# Changing a minibinder against the S1 domain of exoribonuclease 2

The starting design is a 94-residue minibinder that lays helices 3 and 4 against the S1 motif domain of Pasteurella multocida exoribonuclease 2.

Target: KPTFQAEIQDVMRGGLRVQLLANGAPMFIPASLIHDNKEAIQVNTDTLTLSIQGEVKYKLGDIIQVQLLDVKEETRSIVGTLC

Starting design: GFLKELKKILKKIGKYLKKDKKKVLKLADKLEALAKKYGLEEPNESARLRINFLVNAVETGIMSKKQLKDSLKFFKEDSIERGEKGLAAQAAAQ

Modelled complex:
């Protein structure tokens, strides 16, 4: 399964928006696919960091590895998940 | 005002998400237009991507009912929070 490098461009309680380094394509990574317990996820909207069980895991500007889950030409959407 | 209109659009997105994807996509257009009307710069990629994700999740079944419900809830909450911060920033600049 191919993986891609992406830069985190937005951190939200609902997930991460990232941009693929290779082609600039935007991708959304839903929080429910980051961790199965939503109560364990904390987002600090001032520092744009996402923590899991009190540990900062993702922050604005991080380069992370992602996988494509679904690409829909009809809606021009890319959905991904973390590796 | 803006927040009242925003909440109405978000409520309709939730209402039609499983029933009429074309209406949901039109509601996404209304959300973008609303933000522009009030000068609240939102990089539309986050909001548009999330709505597209929700529509696709319904069509493909890649998420459980609980995951989908939580994703919709988070989208509404994030949208309202971003709107409130945008309005506060505009007021501070005045």
């Amino acid at each position: 399964k191919p993986t891609f490098q992406a830069e985190i461009q937005d951190v939200m309680r609902g997930g991460l928006r990232v941009q693929l380094l290779a082609n600039g394509a935007p991708m959304f990574i839903p929080a429910s696919l980051i961790h199965d317990n939503k109560e364990a996820i904390q987002v600090n909207t001032d520092t744009l960091t996402l923590s899991i069980q009190g540990e900062v895991k993702y922050k604005l500007g991080d380069i992370i590895q992602v996988q494509l889950l679904d690409v829909k030409e009809e809606t021009r959407s890319i959905v991904g998940t973390l590796c | 005002g803006f927040l009242k209109e925003l909440k109405k659009i978000l409520k309709k997105i939730g209402k039609y998400l499983k029933k009429d994807k074309k209406k949901v996509l039109k509601l996404a257009d209304k959300l973008e237009a609303l933000a522009k009307k009030y000068g609240l710069e939102e990089p539309n990629e986050s909001a548009r991507l999330r709505i597209n994700f929700l529509v696709n999740a319904v069509e493909t079944g890649i998420m459980s009912k609980k995951q989908l419900k939580d994703s919709l809830k988070f989208f509404k909450e994030d949208s309202i929070e971003r709107g409130e911060k945008g309005l506060a920033a505009q007021a501070a600049a005045q």

Helix 3 covers target M12, P26, F28 and V79, while helix 4 runs past target R13, G14 and K38. All structures and binding outcomes here are computed, not measured. Each mutant is built on and compared with the best design so far, called the template. Changes always refer to binder residues.

## D70N/K73R

In helix 4, binder D70 forms a salt bridge with target K38, and K73 has no steady contact. What is the predicted effect of D70N/K73R on binding?

Result: Predicted binding suffers, and the mutant has no reliable placement. Losing the charge opposite K38 may contribute, but neither change is tested alone.

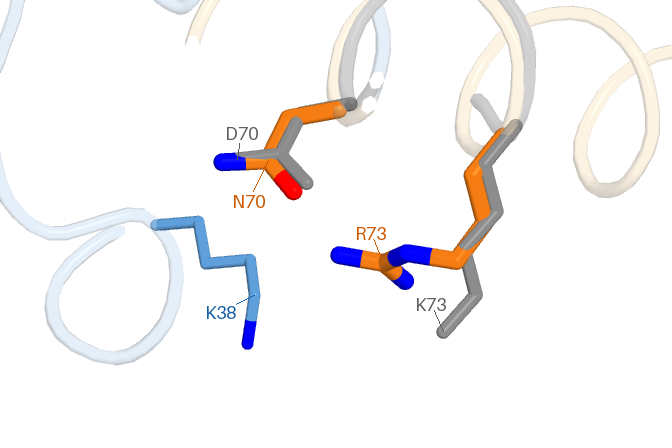
D70N/K73R near target K38, with old side chains gray, new ones orange and target residues blue. These views use one predicted model apiece and draw its polar contacts as dashes; a bond that most other predictions lack is treated as absent in the text.

## L49I

L49, in helix 3, rests against target R17 and P26. Is L49I worth ordering, judging by its predicted binding?

Result: No, predicted binding drops, and the pose is uncertain. Isoleucine branches closer to the backbone, which may suit this spot or the helix less well.

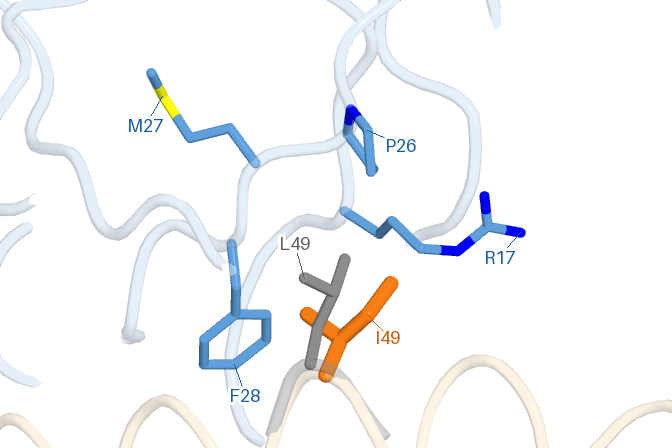
L49I with target R17, P26, M27 and F28.

## F74D

F74, in helix 4, lies against target R13, G14 and K38. Is predicted binding preserved, improved or reduced by F74D?

Result: Greatly improved, and this mutant becomes the template. D74 still touches R13 and G14 and forms a salt bridge with K38, while binder D70 loses its own. A small acid probably suits this positively charged patch better than an aromatic ring.

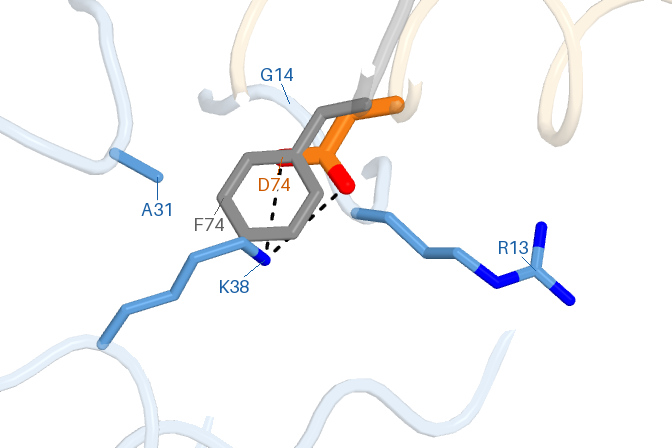
F74D with target R13, G14, A31 and K38.

## E81F/R82L

In helix 4, E81 pairs with target R13 and hydrogen-bonds to T45. R82 pairs with target D10 and bonds to the V11 backbone. Would E81F/R82L be worth keeping for predicted binding?

Result: No, predicted binding declines. F81 only leans on T45, and L82 has no steady contact. Hydrophobic side chains cannot replace the polar bonds, which likely explains the loss.

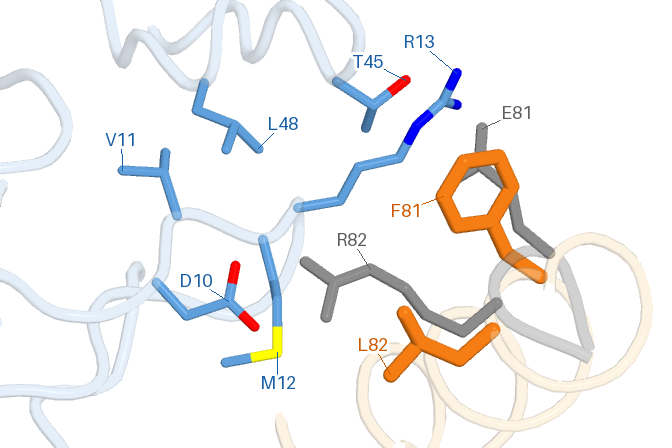
E81F/R82L with target D10, V11, M12, R13 and T45.

## E45L/M63Q/D78M

Loop residue E45 pairs with target R17, and M63 grazes target P30 and S32. D78, in helix 4, touches target M12, pairs with R13 and bonds to the backbone of R13 and G14. If the budget covers only predicted improvements, does E45L/M63Q/D78M qualify?

Result: It does not. Predicted binding falls steeply, with no dependable pose. Removing acids that face target arginines is a plausible cause.

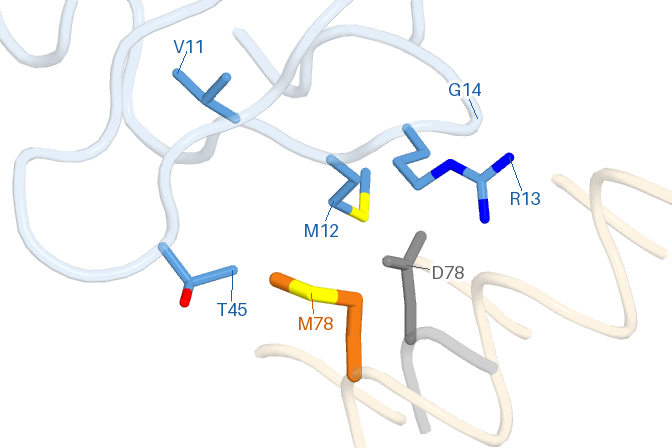
D78M with target M12, R13 and G14.

## F53S/N56F

In helix 3, F53 contacts target F28, P30 and V79, while N56 bonds to target D70 and touches K72. How does F53S/N56F affect predicted binding?

Result: Predicted binding improves, giving a new template. S53 still touches F28 and V79, and F56 lies on target L69, D70 and V79. The smaller serine may make room for a ring on this largely hydrophobic patch, though neither change can be credited alone.

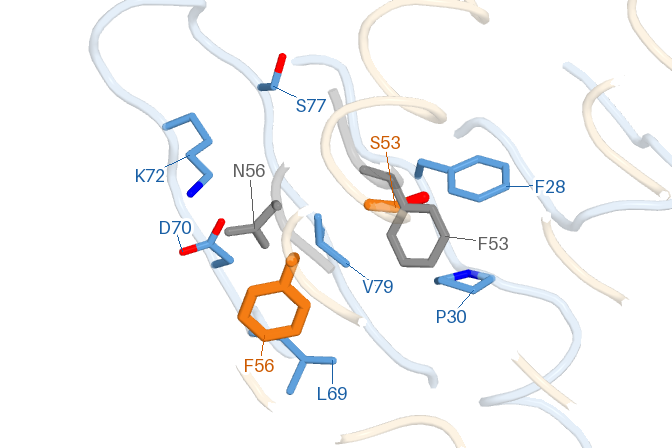
F53S/N56F with target F28, P30, L69, D70 and V79.

## E45H/L49F/D78N

E45 pairs with target R17, L49 touches target R17, P26 and S77, and D78 holds the target's R13–G14 loop. For someone ordering E45H/L49F/D78N, is it expected to bind better or worse than the template?

Result: Much worse in the prediction, and it cannot be placed with confidence. Lost negative charge, added bulk at 49, or both could be responsible.

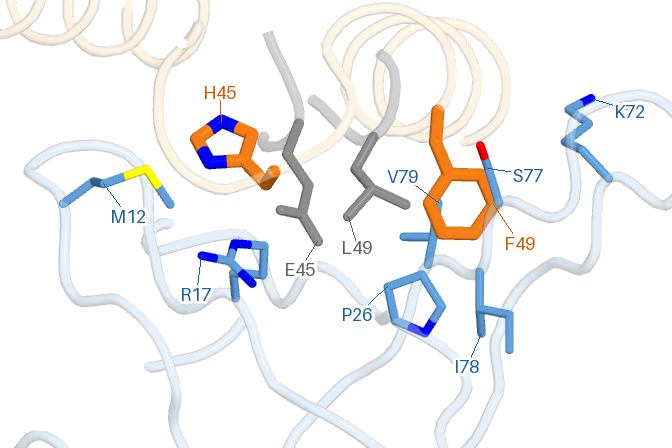
L49F and E45H, laid onto the template's pose, with target R17, P26 and S77.

## R50N/D74E/D78E

R50, in helix 3, covers target M12 and F28. D74 pairs with target K38, and D78 with target R13. Does R50N/D74E/D78E preserve, improve or reduce predicted binding?

Result: It reduces it sharply. N50 loses M12. E74 pairs with R13 and K38 but leaves G14, and E78 keeps the backbone bonds without the salt bridge. The acids keep their charge, so side-chain length may matter, at these positions or at 50.

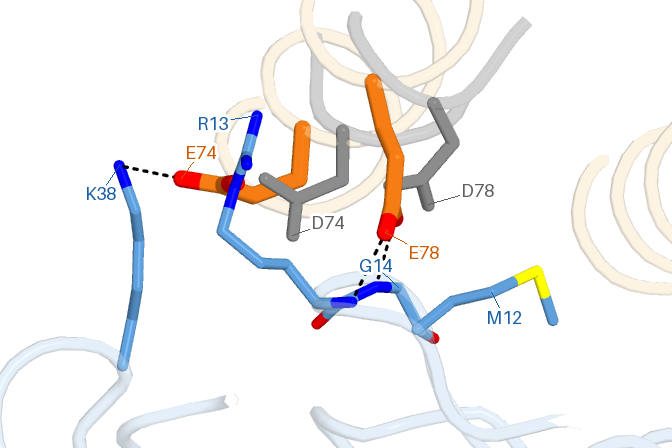
D78E and D74E with target M12, R13, G14 and K38.

## S71V/D78Y

In helix 4, S71 only brushes target S32, while D78 bonds to the target's R13–G14 loop. If adopted, would S71V/D78Y help predicted binding?

Result: No, predicted binding declines heavily, and the binder shifts. V71 meets target P30 and L33, and Y78 lies on target M12, G14, R17 and F28. The new packing apparently cannot make up for aspartate's polar bonds.

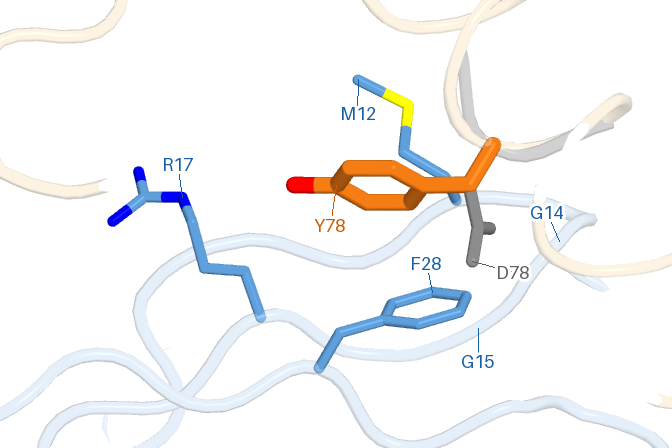
D78Y with target M12, G14, R17 and F28, the old binder laid onto the new pose.

## I62L/E77K

Loop residue I62 touches target L33, and E77, in helix 4, skims target R13. Does I62L/E77K qualify as a predicted improvement?

Result: It does not, as predicted binding goes far down. L62 still touches L33, K77 lies against R13, and D74 loses target G14. Lysine beside arginine may be repulsive, but leucine's share is unknown.

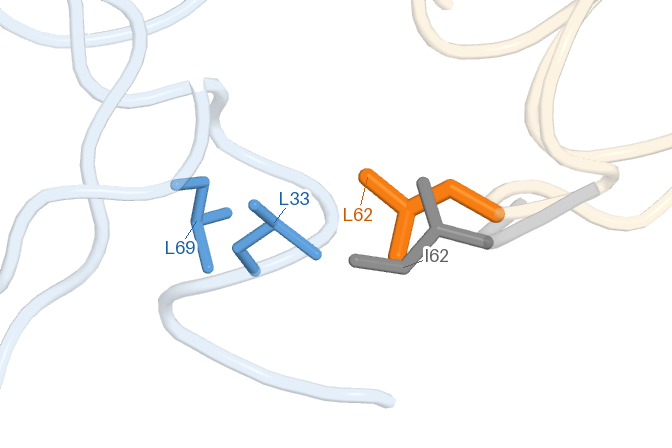
I62L with target L33 and L69.

## E77A

E77 makes only glancing contact with target R13. What does E77A do to predicted binding?

Result: Predicted binding is essentially unaltered, so the template keeps E77. Alanine also just grazes R13, suggesting that glutamate contributes little in this template.

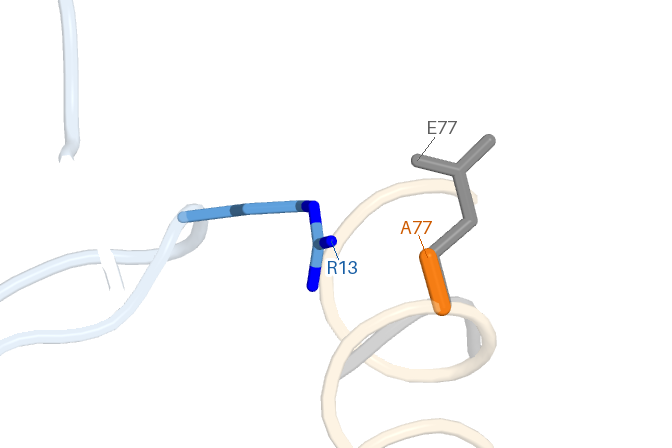
E77A with target R13.

## K30E/L31Y/E42D

K30 and L31, in helix 2, have no steady target contact. Loop residue E42 sits near the like charge of target D10. Should someone ordering K30E/L31Y/E42D expect better or worse binding?

Result: Better. Predicted binding improves, and this becomes the template. None of the new residues steadily touches the target. The shorter D42 may ease repulsion from D10, but the contacts do not settle the cause.

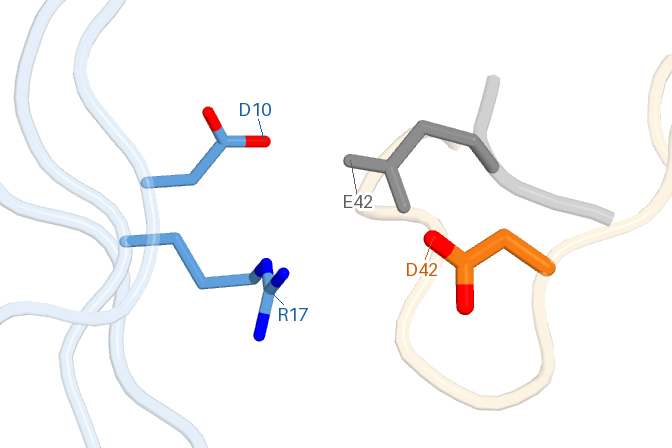
E42D with target D10 and R17.

## D78Q

D78 still touches target M12, pairs with R13 and bonds to the R13–G14 backbone. Is predicted binding preserved, improved or reduced following D78Q?

Result: Greatly reduced, with no trustworthy pose. This change isolates position 78. Glutamine is longer and neutral, so the site probably needs aspartate's short reach, its charge, or both.

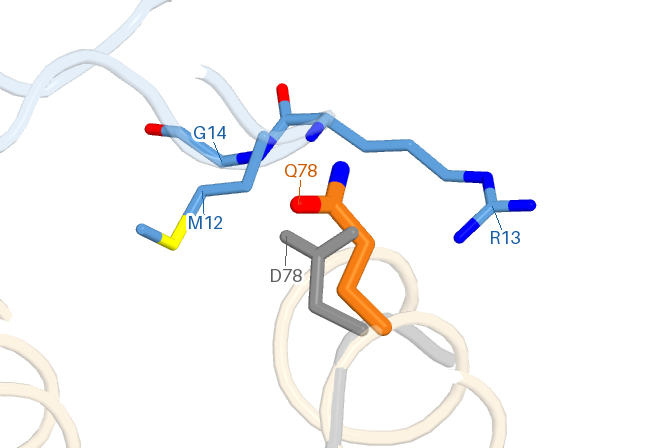
D78Q, laid onto the template's pose, with target M12, R13 and G14.

## E77D/E81K/R82D

In this template, E77 and E81 both form salt bridges with target R13, and R82 forms one with target D10. Would E77D/E81K/R82D be worth adopting for predicted binding?

Result: No, predicted binding declines severely, and no clear pose emerges. The reversals at 81 and 82 probably set like charges against R13 and D10.

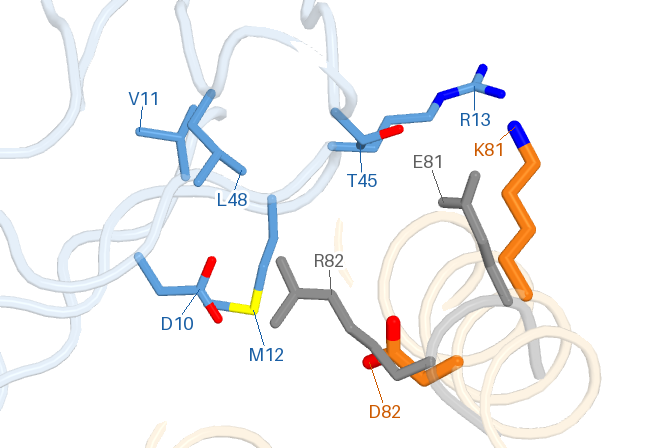
E81K and R82D with target D10, V11, R13 and T45.

## E77R/R82A

E77 pairs with target R13, while R82 holds target D10 and the V11 backbone. Does E77R/R82A earn a place in a budget reserved for predicted gains?

Result: It does not. Predicted binding drops a long way, and the placement is unreliable. Arginine may repel R13, and alanine cannot make R82's bonds. Either could matter.

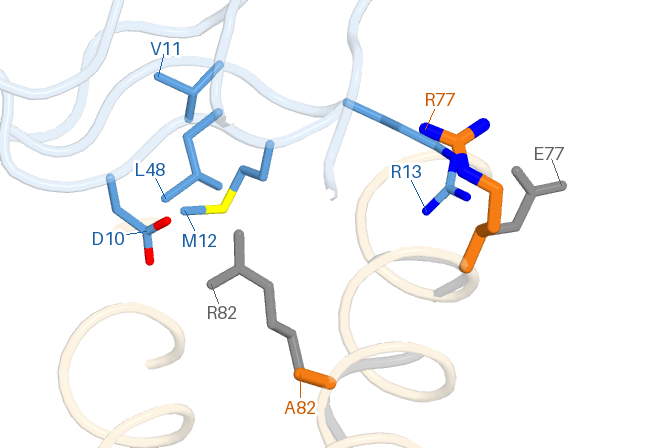
R82A and E77R, laid onto the template's pose, with target D10, V11 and R13.

## K21R

K21, in helix 2, sits near the like charge of target K72. What effect is K21R predicted to have on binding?

Result: Predicted binding is about the same, so the template stays. R21 has no steady contact, suggesting this position matters little.

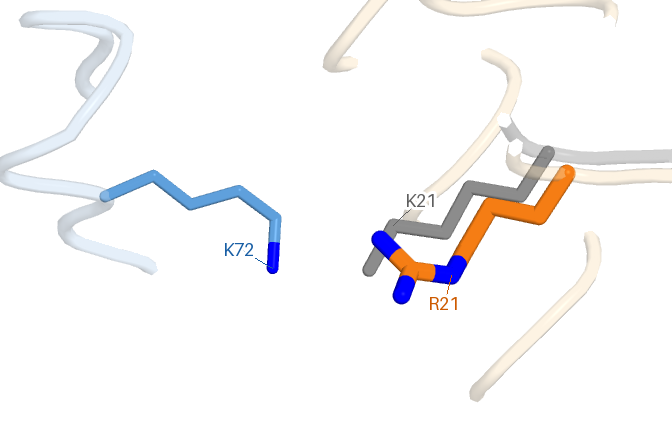
K21R with target K72.

## The final design and what the target wants

The best design carries K30E/L31Y/E42D/F53S/N56F/F74D. It is predicted to bind far better than the start, with a confidently modelled interface.

Final design: GFLKELKKILKKIGKYLKKDKKKVLKLADEYEALAKKYGLEDPNESARLRINSLVFAVETGIMSKKQLKDSLKDFKEDSIERGEKGLAAQAAAQ

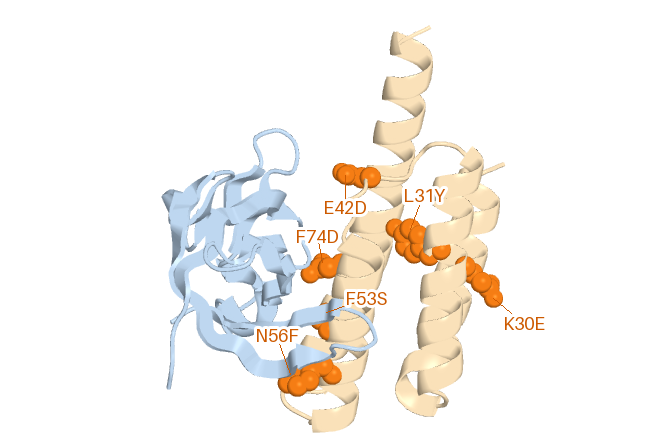
The final complex, with the target pale blue, the binder pale orange and changed side chains as orange spheres.

On helix 4, the predictions favor short acids at the target's R13–G14 loop: D74 reaching target K38, and D78 bonding to R13 and the loop backbone. These positions have the clearest support from single changes. Further along, they favor acidic E81 facing target R13 and T45, and basic R82 facing target D10, though both are tested only in combinations.

On helix 3, they favor leucine at 49 against target R17 and P26, and a small residue at 53 together with an aromatic at 56 over target L69 and V79. R50 stays across target M12 and F28.

The predictions argue against replacing D78, stripping or reversing the charges at 81 and 82, and placing a positive residue at 77 beside target R13. On this target, hydrophobic packing seems to suit the strands under helix 3, while the loop under helix 4 calls for well-placed charges.